# Side chains at the interface of a minibinder and a DUF2147 protein

The surface this binder covers is mostly β-sheet, where small glycines and alanines lie among phenylalanines and long polar side chains. It belongs to a DUF2147 domain-containing protein from Acidithiobacillus, and it also takes in a glycine-containing loop and part of the hydrophobic N-terminal segment.

Target sequence: MLKKTLFAIIALGTSGLAFAATPYAGKWEARFSGGDQGHCAIQIRVSGRLTGICHGRKESNTPFQVAGFVRGSTIHFGIAGTGAKFAGYLKGDHGKGTWRNTGDGGTWSVNKDAY

Starting sequence of the 94-residue minibinder: SLELQLETVKVAYNTLKKFIEKSKKGPVDMVIGKLGDATATVFNFEKVGIVVILVEDKDNNSLLTLIFPFKESEKTLEELKNAIKELEEGIKSQ

This is the structural model for those sequences.
């Protein structure tokens, strides 16, 4: 029986980016408002890398992916496809900031999940 | 599949290359590229010197996420080029 050889040899770049371990690691729930409104489920890794999924009220049936990072107490992430960018700061189990897209924007807040 | 991985890395490569070329002409916030069913978004967080690449499929599933310092953009482009070569050789040997 032949074993399948996995040829997915990809040297993908996370190289050169080193953050101190973030105390904000965990799952977070965000709410945003302004020109659109919705919510995000966000995962922050110990490394500070951020991924997540957002739903807008106008596009509630179409999730959109986010990627970004936490450095110190600042948080930044972008929404795939749209180019919208979120920026803010974290303190304890809470955070807030602004978001901006072309000709649009608003505010957002985020709270860490208890579990 | 190797073919999906190749498409994913190709759209990341093409979109990052476009970002680098545009960045030589002035500040660039974001570049979007498409290849087949894959969409790459390159975000420039200029104030902190960090670039993020997110690749999605047609259903908005994440296929790839890269985070790197802006000053390493050309190094990252070369790594993506090498990954394309490896994937192309892998497909040929199937």
């Amino acid at each position: 029986m032949l074993k399948k050889t996995l040829f997915a040899i990809i040297a993908l770049g996370t190289s050169g980016l080193a953050f101190a371990a973030t105390p904000y690691a965990g799952k977070w729930e965000a709410r945003f408002s302004g020109g659109d409104q919705g919510h995000c489920a966000i995962q922050i890794r110990v490394s500070g890398r951020l991924t997540g999924i957002c739903h807008g009220r106008k596009e509630s049936n179409t999730p959109f992916q986010v990627a970004g990072f936490v450095r110190g107490s600042t948080i930044h992430f972008g929404i795939a496809g749209t180019g919208a960018k979120f920026a803010g700061y974290l303190k304890g189990d809470h955070g807030k900031g602004t978001w901006r897209n072309t000709g649009d924007g608003g505010t957002w807040s985020v709270n860490k999940d208890a579990y | 599949s190797l073919e999906l991985q190749l498409e994913t890395v190709k759209v990341a490569y093409n979109t990052l290359k476009k970002f680098i070329e545009k960045s030589k002409k002035g500040p660039v916030d974001m570049v979007i590229g498409k290849l087949g069913d894959a969409t790459a978004t390159v975000f420039n967080f200029e104030k902190v010197g960090i670039v993020v690449i997110l690749v999605e499929d047609k259903d908005n599933n994440s296929l790839l996420t890269l985070i790197f310092p802006f000053k390493e953009s050309e190094k990252t482009l070369e790594e993506l080029k090498n990954a394309i070569k490896e994937l192309e050789e892998g497909i040929k040997s199937q």

All structures and binding effects here are computed, not measured. Each mutant is compared with the parent sequence, meaning the best design so far. Mutations are always in the binder.

## 1. What does M30V do in strand 1?

Predicted affinity rises, and M30V joins the parent sequence. Met30 rests against target Gly83, while valine meets both Gly83 and Lys85. The added contact may help, as may valine's preference for strands.

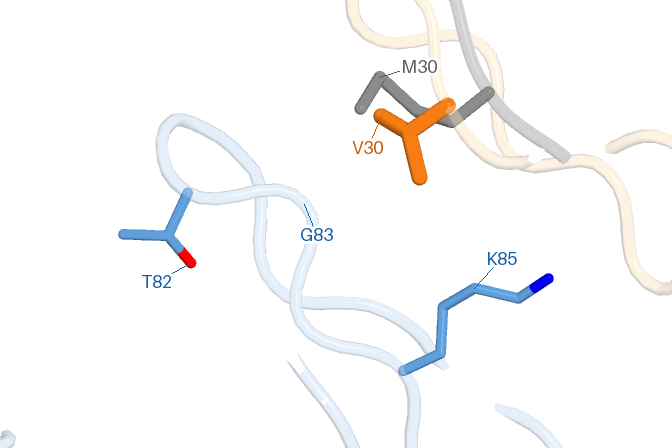
M30V beside target Thr82, Gly83 and Lys85, with the old side chain gray, the new one orange and target residues blue. The close-ups each come from a single predicted structure, whose polar contacts are dashed; some don't hold up in repeat predictions, and the text doesn't count them.

## 2. How does N44L fare in strand 2?

Predicted binding is far weaker. Asn44 makes a backbone hydrogen bond to target Lys85, and the mutant cannot be placed reliably. Leucine has the same backbone groups, so that bond alone does not explain the loss.

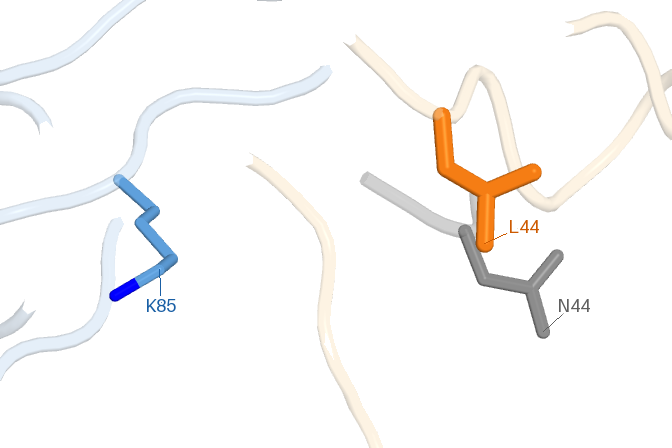
N44L beside target Lys85.

## 3. What follows from the loop mutation S62A?

The mutant comes out ahead in the prediction and becomes the parent sequence. Serine and alanine both lie against target Gln65, so the hydroxyl appears dispensable. Elsewhere, binder Val48 gains contact with target His76, which may contribute.

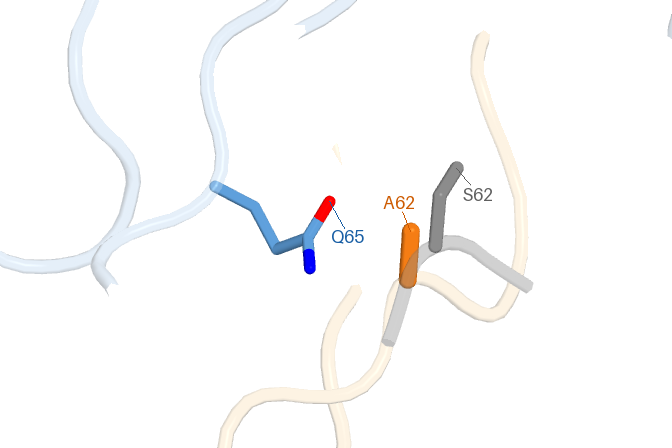
S62A beside target Gln65.

## 4. How does strand 3 respond to V52Y?

Predicted affinity falls steeply. Val52 sits against target Ala67 and Phe69, whereas the tyrosine mutant has no dependable bound arrangement. A large ring probably cannot fit so close to the target's sheet.

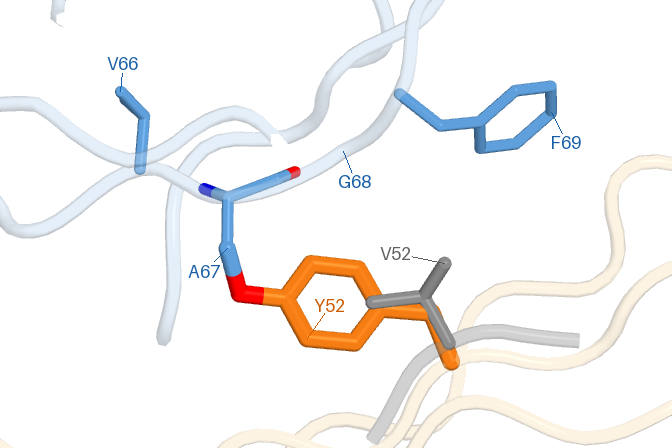
V52Y with target Val66, Ala67, Gly68 and Phe69.

## 5. What happens with I67V in strand 4?

This mutant comes out behind in the prediction. Ile67 contacts target Phe19, Arg49 and Phe69. Valine keeps Arg49 and picks up Leu17 but loses both aromatic rings, suggesting that isoleucine's extra carbon provides useful reach.

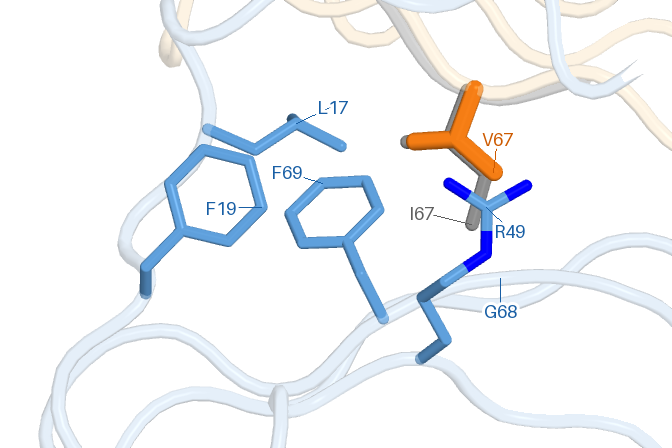
I67V with target Leu17, Phe19, Arg49, Gly68 and Phe69.

## 6. What is the effect of F43H in strand 2?

Predicted binding is much weaker. Phe43 spreads across target Gly78, Ile79, Gly83 and Lys85, and with histidine the complex becomes uncertain. Glycines leave the backbone exposed, and a broad nonpolar ring likely covers it better than a smaller, polar one.

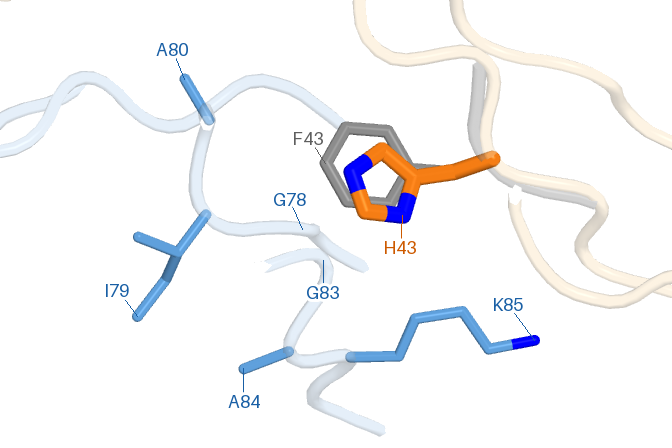
F43H laid onto the parent's pose, with target Gly78, Ile79, Gly83 and Lys85.

## 7. Where does I32Q leave the design?

It comes out far behind in the prediction. Ile32, in strand 1, only grazes target Gly81 and Thr82, yet the mutant has no reliable placement. Such light contacts do not explain this, though losing a β-branched residue might unsettle the strand.

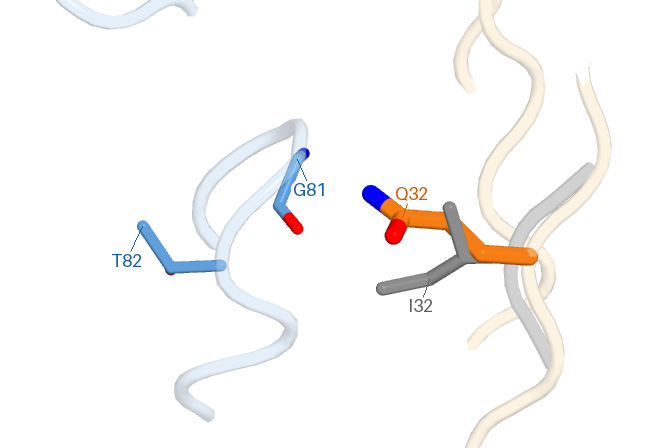
I32Q laid onto the parent's pose, near target Gly81 and Thr82.

## 8. What does T65V change in strand 4?

Predicted affinity falls sharply. Thr65 lightly brushes target Gly13 and Ala67, and the valine mutant's position is unresolved. The two side chains have similar shapes, which points to a role for the hydroxyl, but the contacts reveal none.

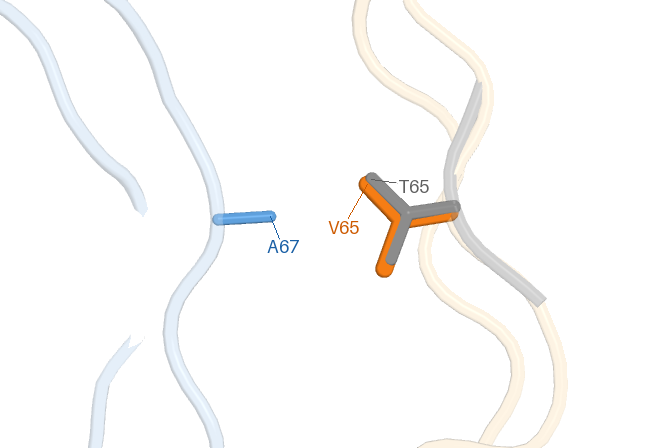
T65V laid onto the parent's pose, near target Ala67.

## 9. How does I67K compare with the parent sequence?

Its predicted binding is far weaker, with no trustworthy model of the complex. Lysine puts a positive charge where isoleucine meets target Phe19, Arg49 and Phe69. Burying that charge beside an arginine is probably costly.

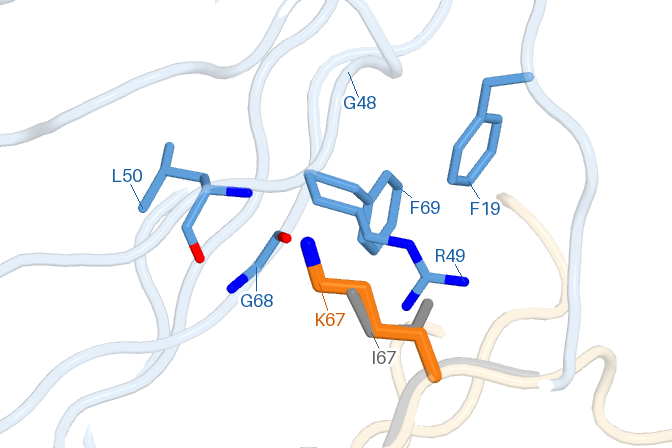
I67K laid onto the parent's pose, with target Phe19, Arg49 and Phe69.

## 10. What comes of E86V in helix 2?

Predicted affinity holds about level, and the mutation is not kept. Glu86 skims target Ala8, while valine makes no lasting contact, consistent with a peripheral position.

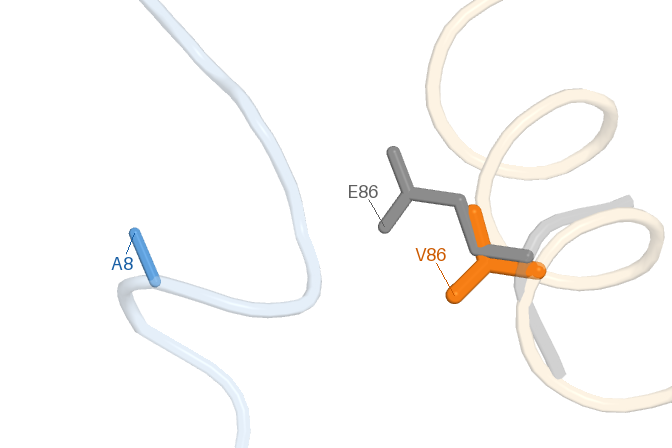
E86V near target Ala8.

## 11. What does V52L do in strand 3?

The mutant comes out far behind in the prediction. Leucine contacts target Gly68 in place of Ala67 and Phe69, and binder Val48 loses its backbone hydrogen bond to target Arg71. Binder Asp29 gains packing against target Lys85, evidently without compensating. As with tyrosine, extra bulk seems to disturb a close fit.

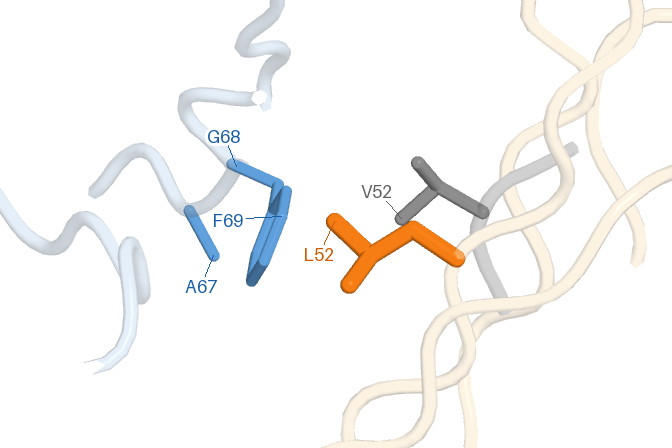
V52L with target Ala67, Gly68 and Phe69.

## 12. How does I67Q fare?

Predicted affinity falls a long way. Isoleucine's contacts with target Phe19, Arg49 and Phe69 give way to an uncertain complex. Glutamine is neutral, so charge cannot be the whole problem here. Together, the valine, lysine and glutamine mutants suggest a need for nonpolar character and sufficient size.

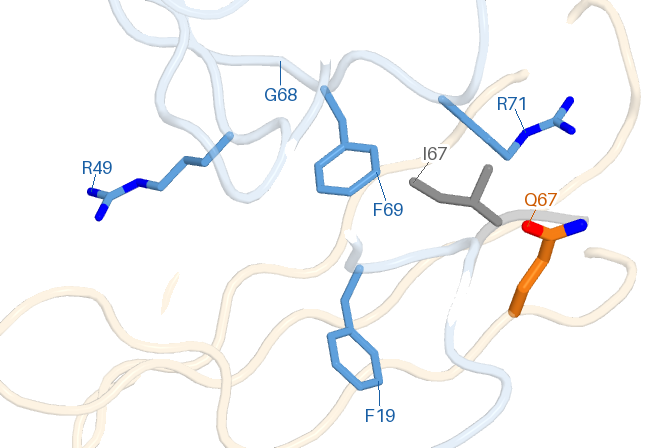
I67Q with target Phe19, Arg49, Gly68, Phe69 and Arg71.

## 13. What is the effect of E56V in strand 3?

Predicted binding is stronger, and E56V enters the parent sequence. Glu56 contacts target Ala80, while valine lies against both Ala80 and Gln65. Binder Asn60 also gains a hydrogen bond to the backbone of target Pro63. A compact, uncharged side chain may let this region settle closer.

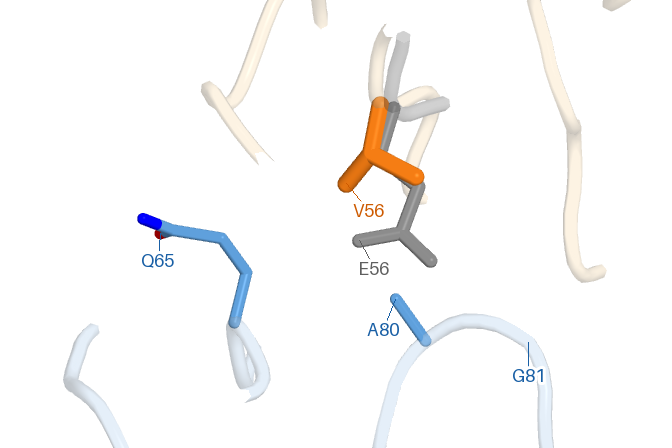
E56V with target Gln65, Ala80 and Gly81.

## 14. What happens with S93K at the end of helix 2?

The prediction is essentially a tie, so serine stays. Ser93 has only glancing contact with target Met1, and lysine finds no consistent partner.

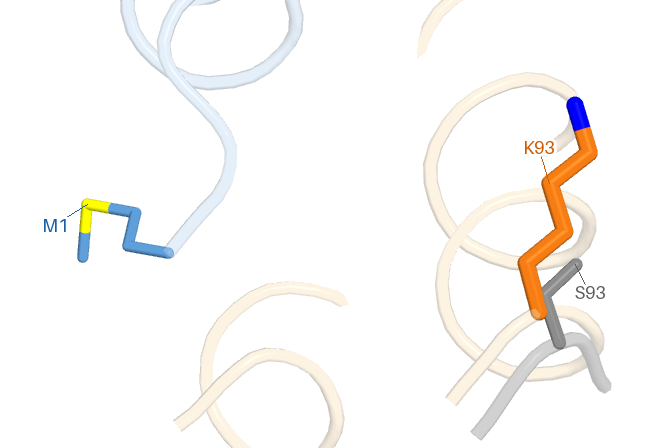
S93K near target Met1.

## 15. What about S93N?

Predicted binding is about the same, and the parent sequence stands. Asparagine rests more fully against target Met1 than serine does, but contact between these chain ends appears to count for little.

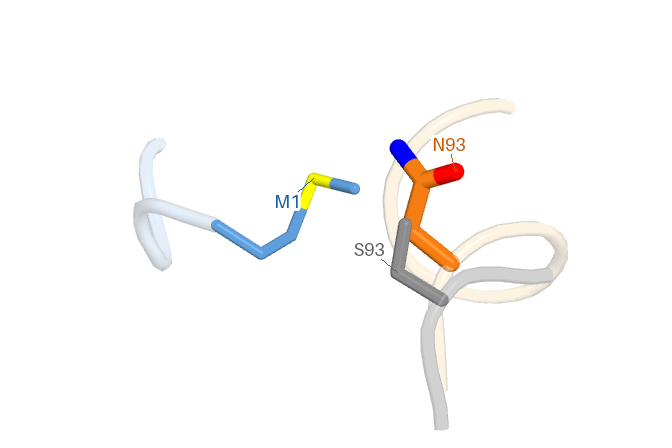
S93N near target Met1.

## 16. How does strand 1 respond to I32T?

Predicted affinity hardly moves, and isoleucine is retained. Ile32 brushes target Gly81, Thr82 and Gly83, and threonine only Gly81. Threonine is polar like glutamine but β-branched like isoleucine, so shape may matter more than polarity, although glutamine was tried in an earlier parent sequence.

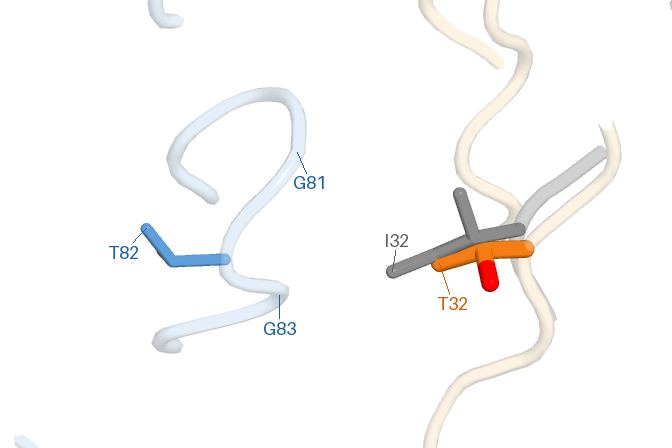
I32T with target Gly81, Thr82 and Gly83.

## 17. What follows from L54V in strand 3?

Predicted binding is weaker. Leu54 spans target Gln65, Val66, Ala67 and Ala80, but valine reaches only Ala80. Binder Phe43 and Val56 also lose contact with target Gly83 and Ala80, respectively, although binder Ile32 settles against target Thr82. Leucine's length probably bridges the target's strand and loop.

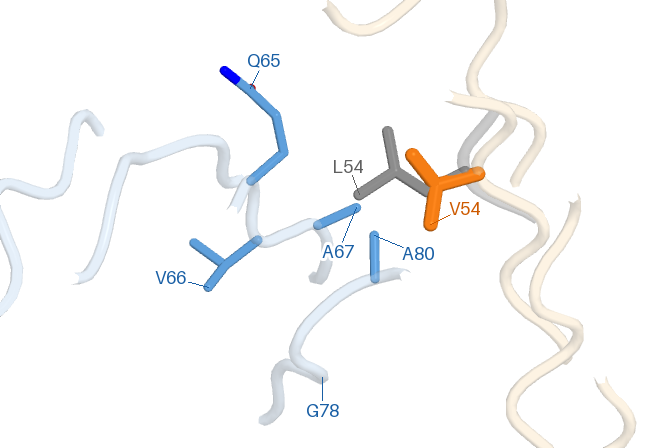
L54V with target Gln65, Val66, Ala67, Gly78 and Ala80.

## 18. What does I50T change in strand 3?

The mutant comes out about even in the prediction and is not carried forward. Ile50 contacts target Leu17, Phe19 and Phe69. Threonine keeps Phe69 and hydrogen-bonds to target Arg71, which may offset the lost nonpolar contact.

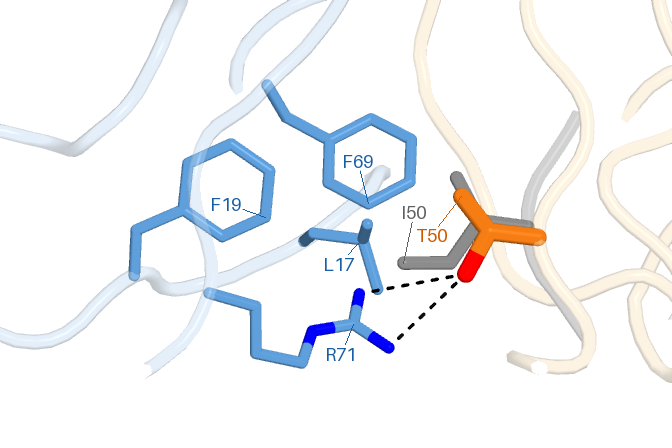
I50T with target Leu17, Phe19, Phe69 and Arg71.

## What this target wants from a binder

The best design is M30V+S62A+E56V. Its interface is modelled with confidence, and its predicted binding is far stronger than that of the starting design.

Final sequence: SLELQLETVKVAYNTLKKFIEKSKKGPVDVVIGKLGDATATVFNFEKVGIVVILVVDKDNNALLTLIFPFKESEKTLEELKNAIKELEEGIKSQ

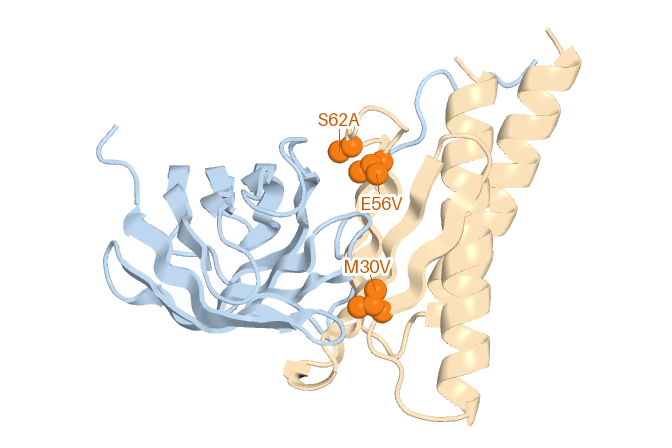
The final complex, with the target pale blue, the binder pale orange and the side chains of M30V+S62A+E56V as orange spheres.

The predictions favor a closely fitted, largely nonpolar sheet face. On the binder, that means a broad nonpolar ring at 43 over target Gly78 and Gly83, a small valine at 52 against target Ala67 and Phe69, leucine's reach at 54, and isoleucine at 67 beside target Arg49. Around this core they favor compact side chains: binder Val30 near target Lys85, and binder Val56 and Ala62 near target Gln65.

In the final model, binder Phe45 and Val48 also cover target Phe69 and His76, and binder Asp29 forms salt bridges with target Lys85 and Arg100, though no mutant tests these positions. Binder positions 32 and 50 tolerate threonine, and the changes tried at 86 and 93 make little difference.

The predictions favor keeping binder Asn44 and Thr65, for reasons the contacts leave open. They argue against extra bulk at 52, shortening 54 or 67, histidine at 43, glutamine at 32, and polar or charged side chains at 67.